Biochemist: What catches my eye in this site is a phenylalanine on a helix, with acidic and basic side chains all around it. The target is an Xre-family antitoxin component of a toxin-antitoxin system, from Gemella, and the binder is a nanobody. Both chains are numbered sequentially.

Target: MNFDKLKNKIFEKRKTYKDCANVLGISTVAFSNKINGRYEFKVTEVIKLAEFLSLTSEESQSIFFNK

Starting binder: QVQLQESGGGLVQAGGSLRLSCAASGNIRSIEPMGWYRQAPGKERELVASITSGLSPDYADSVKGRFTISRDNAKNTVYLQMNSLKPEDTAVYYCAAAVFLDDPDDEDPYDPKHYWGQGTQVTVSS

Folding the sequences together gives this model.
Amino acid sequence: MNFDKLKNKIFEKRKTYKDCANVLGISTVAFSNKINGRYEFKVTEVIKLAEFLSLTSEESQSIFFNK
Amino acid sequence: QVQLQESGGGLVQAGGSLRLSCAASGNIRSIEPMGWYRQAPGKERELVASITSGLSPDYADSVKGRFTISRDNAKNTVYLQMNSLKPEDTAVYYCAAAVFLDDPDDEDPYDPKHYWGQGTQVTVSS
Repeated sequence: MNFDKLKNKIFEKRKTYKDCANVLGISTVAFSNKINGRYEFKVTEVIKLAEFLSLTSEESQSIFFNK
Repeated sequence: QVQLQESGGGLVQAGGSLRLSCAASGNIRSIEPMGWYRQAPGKERELVASITSGLSPDYADSVKGRFTISRDNAKNTVYLQMNSLKPEDTAVYYCAAAVFLDDPDDEDPYDPKHYWGQGTQVTVSS
């Protein structure tokens, strides 16, 4: 997973970590731990984030699958 | 309170170069990411470039190969080197940052707060 690309994309879309955490139904602490690589994102969370950030298929592959 | 102060804008002829700087000051624990947006007359504000604290940049397609974003984490400062400038680059350039505040009263310290600078005019004449 490319954490820096995800951080950049959240910023570029003018979303906050709180916005992302709310979409995933988790706390901002939990989201912070996941985006900093301490804990993994679930597949369902990846799908929700990609939709929320309006990622293209190419962007999602680049972020979540290191493509 | 966090303030973003841009500098380096101005008037330049097409093909020329400018370097923008933006320094963040205030009650800052850390910043992640910083970047530049621009707004031309009659258009919406658009991303130009962003950079993480790990120095990983991202660019809008329209500026790739011409602009370079860089960052000095010790100074909380972001730079935009703009080369091969075109008239269509004419806009107000805004610095932006996602800031983790150094504030014990912050109700959500794991959620960075978003700040904007006042903007600096870049004008590229033909």

Structural biologist: That phenylalanine is the target's Phe11. In the starting model, the binder's Pro33, Ser50, Ala96 and Ala98 all rest against it. Nearby, the target offers acids at Asp4 and Glu12, bases at Lys7 and Arg14, and an aromatic ring at Tyr17. Keep in mind that every structure and every verdict on binding here is computed, not measured, so whether any of these designs really binds is unknown.

Biochemist: Step one is in CDR3. I'm deciding whether to order p.Asp111Pro. Does it bind better or worse than the baseline, the starting design?

Structural biologist: Worse; predicted binding drops sharply, and the baseline stays. Asp111's side chain hydrogen-bonds to the backbone of the target's Tyr17 and Lys18. With proline the model finds no placement it can trust. Proline's side chain can't form those hydrogen bonds, which probably contributes.

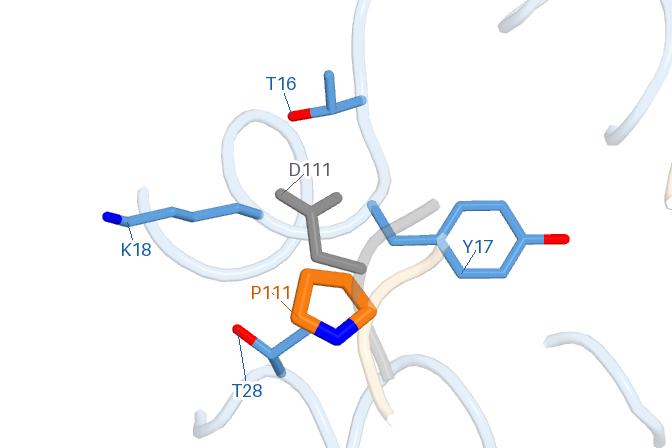
p.Asp111Pro beside the target's Tyr17 and Lys18, with the old side chain in gray, the new one in orange and target residues in blue. Only one of the repeated predictions is pictured each time, with dashes for its possible hydrogen bonds; the discussion ignores those that don't recur across predictions.

Biochemist: Step two joins p.Ile51Arg and p.Thr52Asn in CDR2 with p.Pro112His in CDR3. Rate the set: helps, hurts or neutral?

Structural biologist: It hurts, by a large predicted margin, so the baseline stands. Asn52 keeps Thr52's hydrogen bond to the target's Asp4, residue 51 still just grazes Asn8, and His112 touches Thr16 as well as Tyr17. The losses are elsewhere: Ser50 gives up its hydrogen bonds to Asn8 and Glu12. The contacts don't say which edit is to blame.

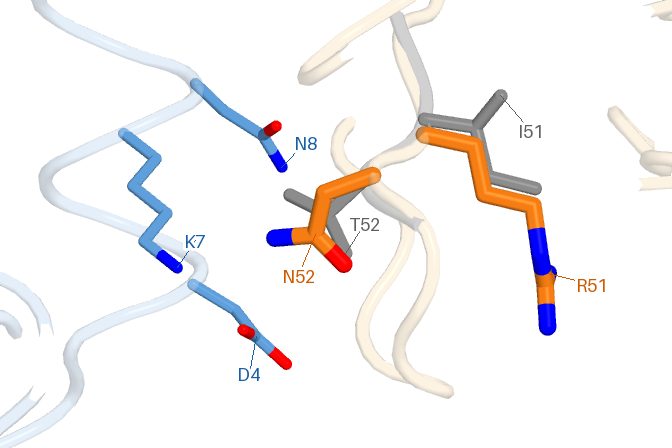
p.Thr52Asn and p.Ile51Arg near the target's Asp4, Lys7 and Asn8.

Biochemist: Step three combines p.Glu32Tyr and p.Met34Ala in CDR1 with p.Thr52Arg in CDR2. Is this variant worse than the baseline?

Structural biologist: Yes, far worse by prediction, and it is dropped. In the baseline, Glu32 forms a salt bridge with the target's Lys7, Thr52 hydrogen-bonds to Asp4, and Met34 lightly touches Phe11. None of the three replacements has a dependable position in the model. Tyrosine has no negative charge to offer Lys7, a likely cost, though the edits can't be separated.

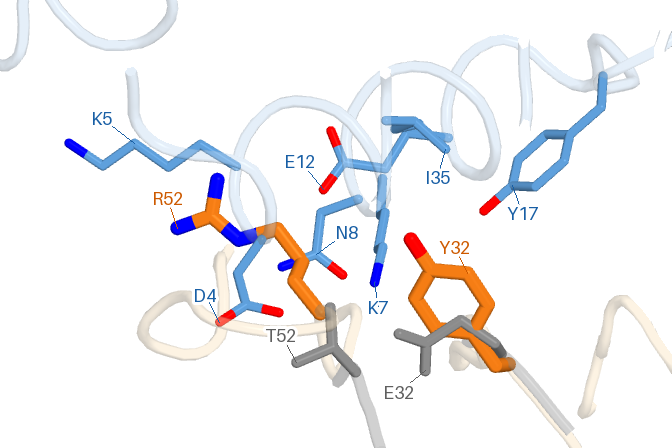
p.Thr52Arg and p.Glu32Tyr, laid onto the earlier design's pose, near the target's Asp4, Lys7 and Asn8.

Biochemist: Step four is a single CDR2 edit, p.Ser50Gly. Harmful or helpful to the complex?

Structural biologist: Harmful, according to the prediction, and not carried forward. Ser50 hydrogen-bonds to the target's Asn8 and Glu12 and rests against Phe11, whereas Gly50 does little more than brush Asn8. Glycine has no side chain to hydrogen-bond with, which plausibly explains the drop. New contacts from Tyr37 to Phe11 and from Arg45 to Arg14 don't make up for it.

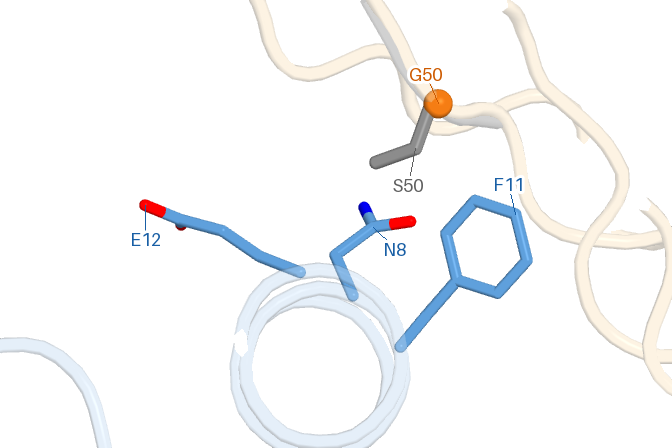
p.Ser50Gly facing the target's Asn8, Phe11 and Glu12.

Biochemist: Step five takes p.Glu32Gly and p.Met34Ile in CDR1 and p.Asp108Tyr in CDR3. True or false: relative to the baseline, this set would favor binding?

Structural biologist: False; it is predicted to disfavor binding, so the baseline holds. Gly32 has no lasting contact where Glu32 bridged to the target's Lys7. Tyr108 only skims Lys18 and Thr28, where Asp108 hydrogen-bonded to Thr28. Ile34 matches Met34's faint touch on Phe11. Losing the charge opposite Lys7 may well hurt, but nothing here isolates it.

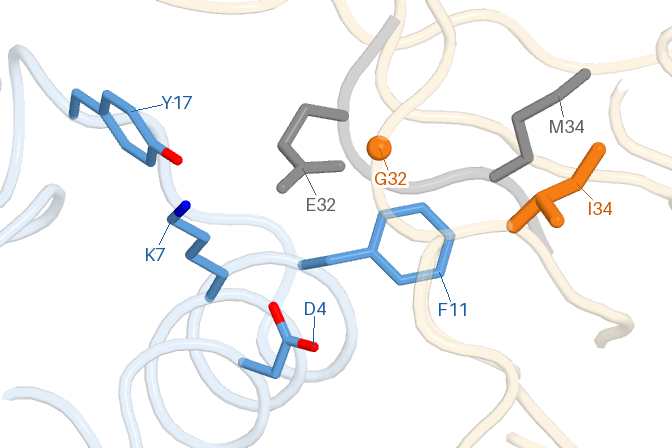
p.Glu32Gly and p.Met34Ile near the target's Asp4, Lys7 and Phe11.

Biochemist: Step six returns to CDR2. I'm weighing an order for p.Ser50Tyr. Better or worse than the baseline?

Structural biologist: Worse, and by a lot in the prediction; the baseline is unchanged. Tyr50 lies against the target's Asn8 but loses serine's hydrogen bonds to Asn8 and Glu12 and its contact with Phe11. Tyr37, in the framework, also loses its hydrogen bonds to the backbone of Phe11 and Glu12. The likely reason is bulk: tyrosine is much larger than serine.

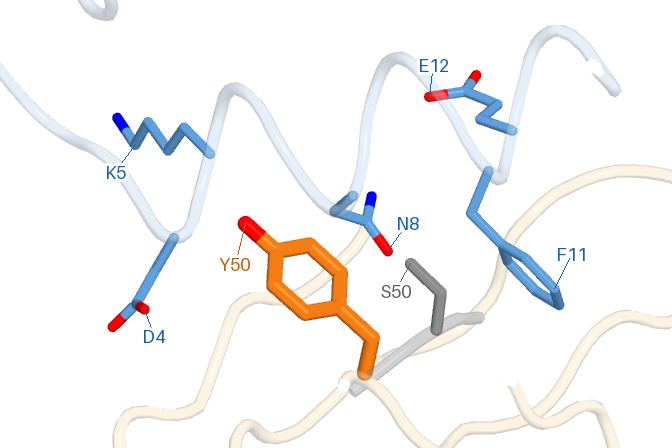
p.Ser50Tyr near the target's Asn8, Phe11 and Glu12.

Biochemist: Step seven groups p.Met34Phe in CDR1 with p.Thr52Leu and p.Pro57Tyr in CDR2. Helps, hurts or neutral?

Structural biologist: Hurts, with a large predicted loss, so none of it is kept. Leu52 touches the target's Asp4 and Lys7 but can't replace threonine's hydrogen bond to Asp4, a plausible part of the cost. Phe34 and Tyr57 hold no stable contact, where Met34 and Pro57 had slight ones. Tyr37 again loses its backbone hydrogen bonds. The blame stays shared.

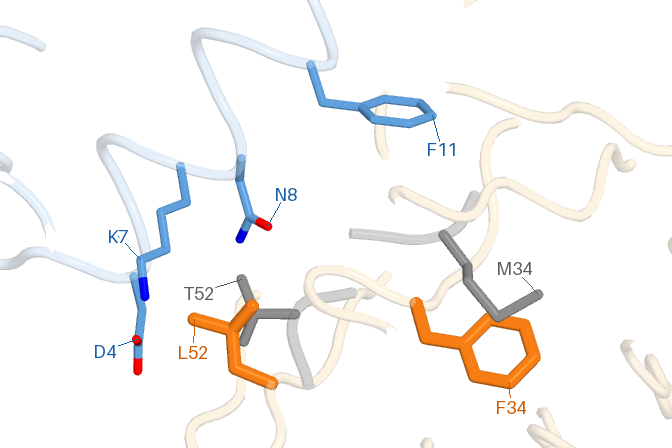
p.Thr52Leu and p.Met34Phe near the target's Asp4, Lys7, Asn8 and Phe11.

Biochemist: Step eight is p.Ile51Tyr alone, in CDR2. Is it worse at binding than the baseline?

Structural biologist: Yes, much worse as modelled, and the baseline remains. Ile51 barely reaches the target's Asn8, and Tyr51 has no consistent contact at all. The damage shows at its neighbors: Ser50 loses Phe11 and its hydrogen bond to Glu12, and Ser56 comes away from Asp4. Perhaps the larger ring disturbs the loop around it.

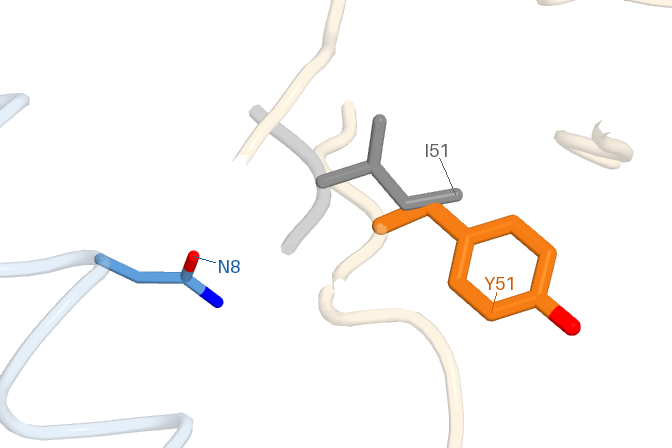
p.Ile51Tyr near the target's Asn8.

Biochemist: Step nine is p.Gly35Ser, at the end of CDR1. Harmful or helpful?

Structural biologist: Harmful, with a large predicted drop, and it is set aside. Ser35 actually gains a hydrogen bond to the target's Asn8, where Gly35 only grazed Phe11. In exchange, Pro33 loses Phe11 and Tyr37 loses its hydrogen bonds to the backbone of Phe11 and Glu12. Adding a side chain where there was none may be what displaces them.

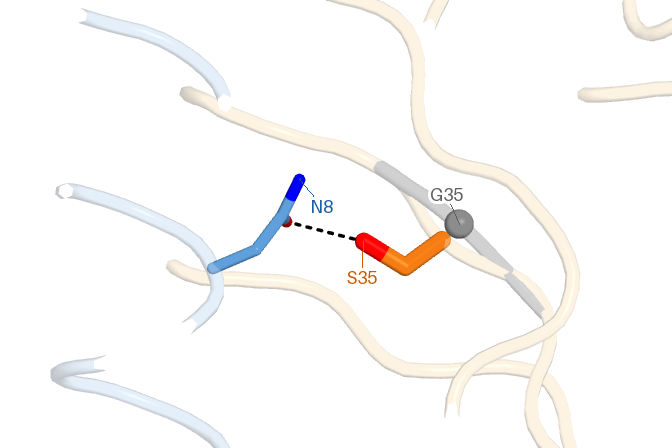
p.Gly35Ser near the target's Asn8, with the old binder laid onto the new pose.

Biochemist: Step ten pairs p.Thr52Asn and p.Ser56Asn in CDR2 with p.Asp108Thr in CDR3. True or false: the set would favor binding over the baseline?

Structural biologist: False; the prediction is strongly unfavorable, and the baseline stays put. Asn52 preserves the hydrogen bond to the target's Asp4. Asn56, however, loses Ser56's contact with Asp4 and its backbone hydrogen bond to Asn8, and Thr108 loses Asp108's hydrogen bond to Thr28. The visible losses are therefore at 56 and 108, but the edits came together.

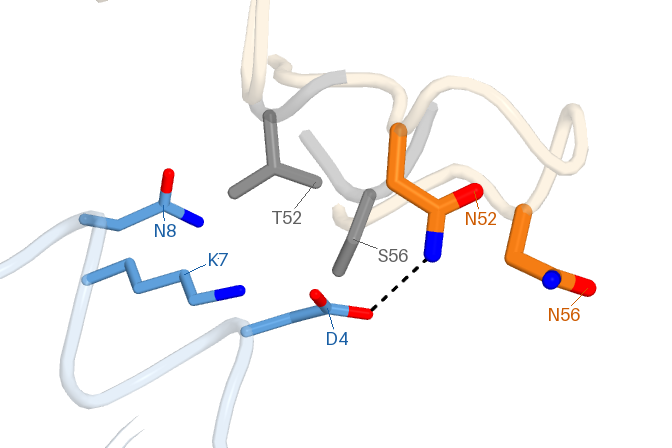
p.Thr52Asn and p.Ser56Asn near the target's Asp4, Lys7 and Asn8.

Biochemist: Step eleven is p.Asp58Asn, in CDR2. Should I order it: is it better or worse than the baseline?

Structural biologist: Better; binding is predicted to improve, and Asn58 joins the baseline. Asp58 sits on the target's Asn8 and Glu12, with its negative charge close to Glu12's own. Asn58 stays on Asn8 and hydrogen-bonds to Glu12. Removing that repulsion is the likely gain, and as a single edit it earns the credit. It outweighs the loss of Ser50's hydrogen bond to Glu12.

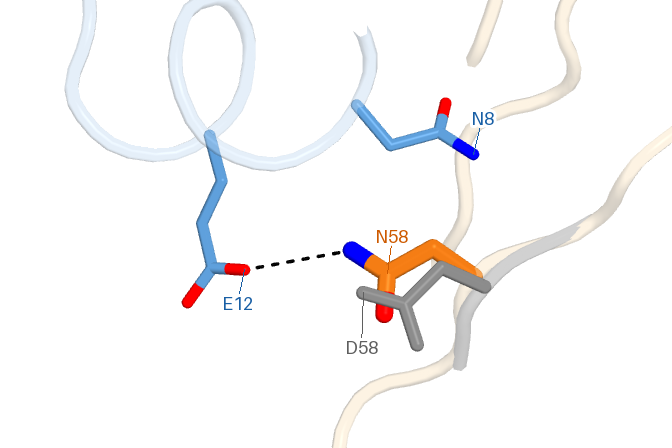
p.Asp58Asn facing the target's Asn8 and Glu12.

Biochemist: Step twelve, on the Asn58 baseline, brings p.Pro33Tyr in CDR1, p.Thr52Arg in CDR2 and p.Phe100Tyr in CDR3. How do you rate it?

Structural biologist: It hurts, and the predicted loss is large; the Asn58 design remains the baseline. Arg52 looks good on paper, with a salt bridge to the target's Asp4 and a hydrogen bond to Asn8. Tyr33 keeps Phe11. But Tyr100 loses Phe100's contact with Tyr17, and Glu32 no longer rests on Lys7. These contacts don't settle why the drop is so big.

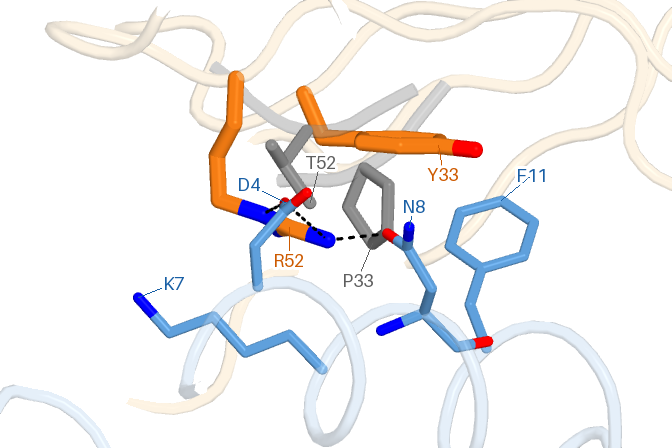
p.Thr52Arg and p.Pro33Tyr near the target's Asp4, Lys7, Asn8 and Phe11.

Biochemist: Step thirteen sets p.Glu32Ile in CDR1 beside p.Thr52Leu in CDR2 and p.Asp111Glu in CDR3. Is that worse than the baseline?

Structural biologist: Yes, far worse in the prediction, and nothing is carried over. Ile32 only skims the target's Lys7 and Tyr17, and Leu52 touches Asp4 without hydrogen-bonding to it. Glu111 does keep the hydrogen bonds to the backbone of Tyr17 and Lys18. Swapping a charged and a polar side chain for greasy ones beside Lys7 and Asp4 is the likelier problem, though unproven.

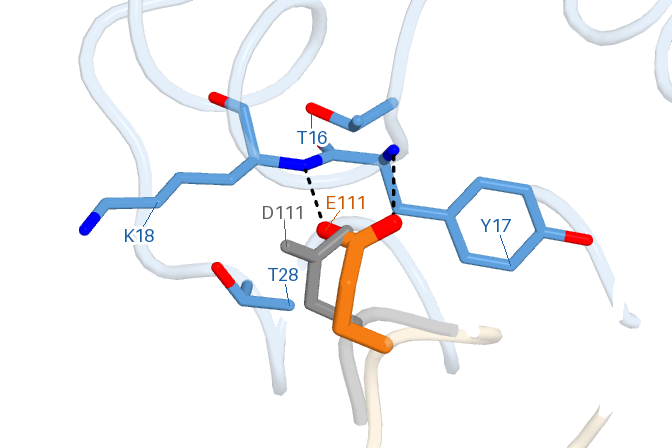
p.Asp111Glu near the target's Thr16, Tyr17 and Lys18.

Biochemist: Step fourteen has p.Pro33Asn in CDR1, p.Asn58Phe in CDR2 and p.Tyr110Asp in CDR3. Harmful or helpful to the complex?

Structural biologist: Neither; it is predicted to be roughly neutral, so the baseline is kept as it was. Asn33 adds a hydrogen bond to the target's Asn8 and still touches Phe11. Phe58 covers Asn8 and Glu12 but loses Asn58's hydrogen bond to Glu12. Asp110 keeps Thr28 and Val29 but not Ser32. Gains and losses may cancel, which hides what each edit does.

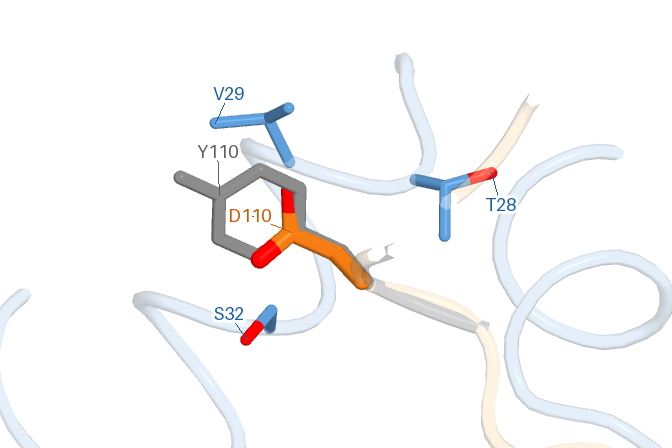
p.Tyr110Asp near the target's Thr28, Val29 and Ser32.

Biochemist: Step fifteen puts p.Ser50Tyr on the Asn58 baseline. True or false: it would favor binding?

Structural biologist: False; the model expects much weaker binding, and Ser50 stays. Here serine hydrogen-bonds to the target's Asn8 and rests on Phe11, while Tyr50 gets no position worth trusting. The size argument from step six still fits, now with Asn58 alongside.

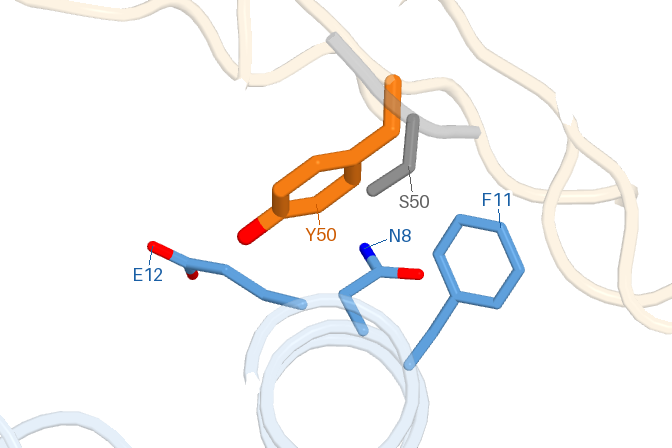
p.Ser50Tyr near the target's Asn8, Phe11 and Glu12.

Biochemist: Step sixteen makes three conservative swaps: p.Glu32Asp in CDR1, and p.Thr52Ser and p.Asn58Gln in CDR2. Would you order it over the baseline?

Structural biologist: No; it is worse, with a steep predicted fall, and the baseline stands. Asp32 keeps the salt bridge to the target's Lys7 but less of the contact around it. Ser52 keeps its hydrogen bond to Asp4. Gln58 changes most, leaving Asn8 and Glu12 to lie against Lys5. Its longer side chain may simply overshoot, but the three edits aren't separated.

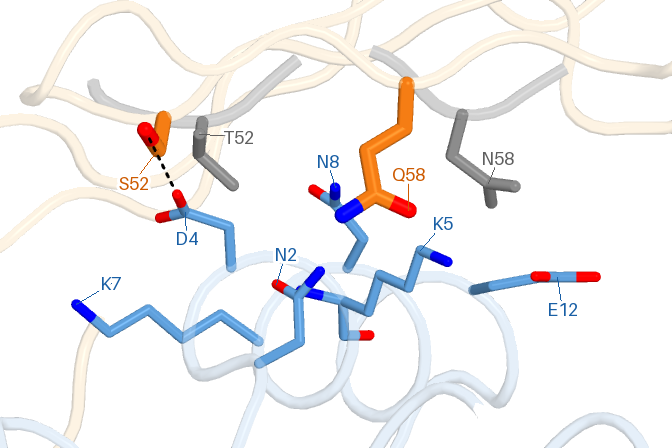
p.Asn58Gln and p.Thr52Ser near the target's Asp4, Lys5, Asn8 and Glu12.

Biochemist: Step seventeen is p.His114Ser, in CDR3. Helps, hurts or neutral?

Structural biologist: Neutral: predicted binding is about the same, and His114 is retained. In the current baseline it only brushes the target's Phe11, Lys15 and Thr16, and Ser114 has no firm contact. With so little to lose, a flat result makes sense.

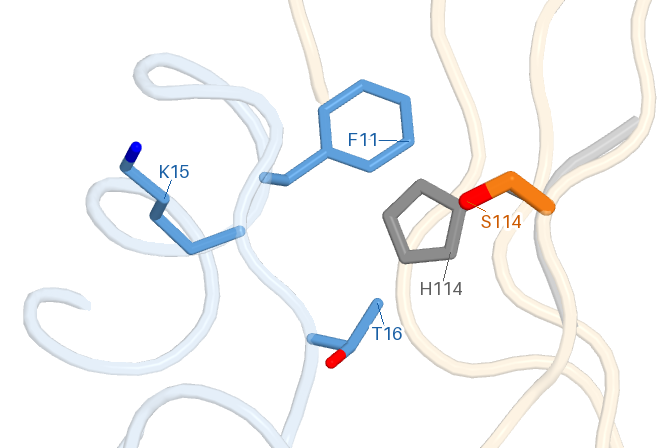
p.His114Ser near the target's Phe11, Lys15 and Thr16.

Biochemist: Step eighteen unites p.Pro33Asn in CDR1, p.Gly54Ser in CDR2 and p.Ala96Arg in CDR3. Is this variant worse than the baseline?

Structural biologist: No, it is predicted to be better, and all three edits enter the baseline. Asn33 hydrogen-bonds to the target's Asn8 and the backbone of Lys7 while keeping Phe11. Ser54 hydrogen-bonds to Asp4, which Gly54 didn't reach. Arg96 hydrogen-bonds to the backbone of Phe11 and lies along Phe11 and Arg14. The added polar contacts probably help, but the credit is shared.

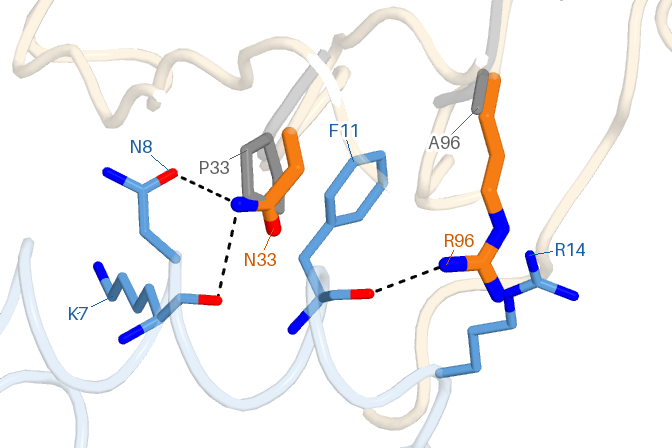
p.Pro33Asn and p.Ala96Arg near the target's Lys7, Asn8, Phe11 and Arg14.

Biochemist: Step nineteen is p.Pro112Leu, in CDR3, on that newest baseline. Harmful or helpful?

Structural biologist: Harmful, by prediction, so Pro112 stays. Leu112 touches the target's Tyr17 just as proline does, and His114 even gains a hydrogen bond to the backbone of Lys15. The contacts don't explain the loss.

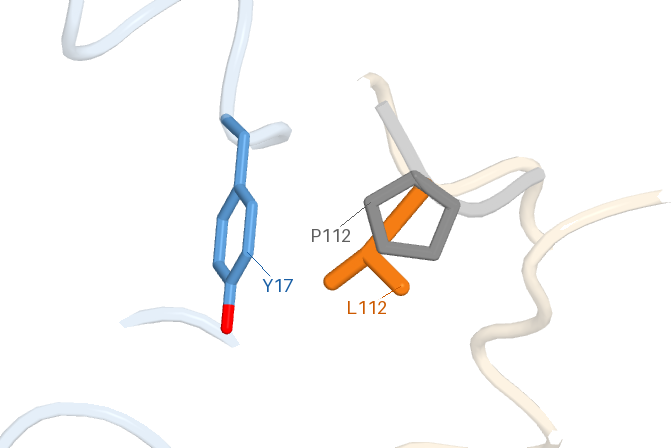
p.Pro112Leu against the target's Tyr17.

Biochemist: So which design comes out on top?

Structural biologist: The step-eighteen design, predicted to bind far better than the start. It carries p.Pro33Asn, p.Gly54Ser, p.Asp58Asn and p.Ala96Arg.

Final binder: QVQLQESGGGLVQAGGSLRLSCAASGNIRSIENMGWYRQAPGKERELVASITSSLSPNYADSVKGRFTISRDNAKNTVYLQMNSLKPEDTAVYYCRAAVFLDDPDDEDPYDPKHYWGQGTQVTVSS

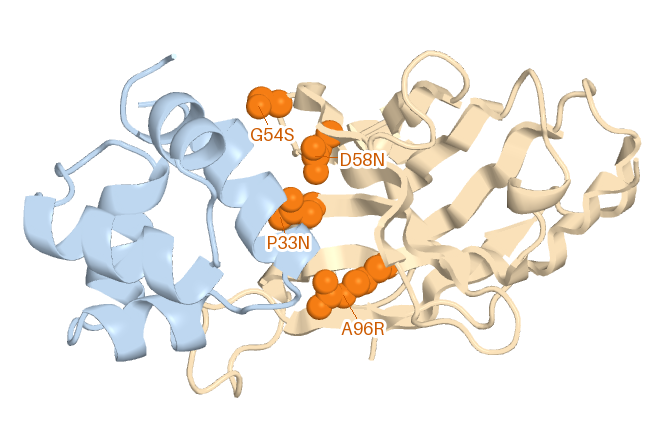
The whole final complex, with the target in pale blue, the binder in pale orange, and the side chains that differ from the start as orange spheres.

Biochemist: What does this target want from a binder?

Structural biologist: Around the target's Phe11 and Asn8, the predictions favor a small, polar side chain at 50: serine beats both glycine and tyrosine. They also favor leaving Gly35 bare and avoiding tyrosine at 51. At 58, beside Glu12, they favor asparagine over aspartate: neutral, and able to hydrogen-bond. Glutamine there looks risky, though it was tried only in company.

Facing Lys7 and Asp4, the best design keeps Glu32 and Thr52. Every set that changes either one loses, even when the salt bridge or hydrogen bond survives, but neither position is tested alone. Asn33, Ser54 and Arg96 look promising as a group. Arg96 does sit near Arg14, another positive charge, so its own share is uncertain.

Along Tyr17, Lys18 and Thr28, keep Asp111 and Pro112, since proline at 111 and leucine at 112 each lose alone. Asp108 is worth keeping too, on weaker evidence. Position 114 tolerates serine, so it seems a freer place to vary. Above all, avoid adding bulk at 50 or 51, or a negative charge beside Glu12. And don't trust one attractive new contact by itself: Ser35 and Arg52 both gain one in designs predicted to bind far worse.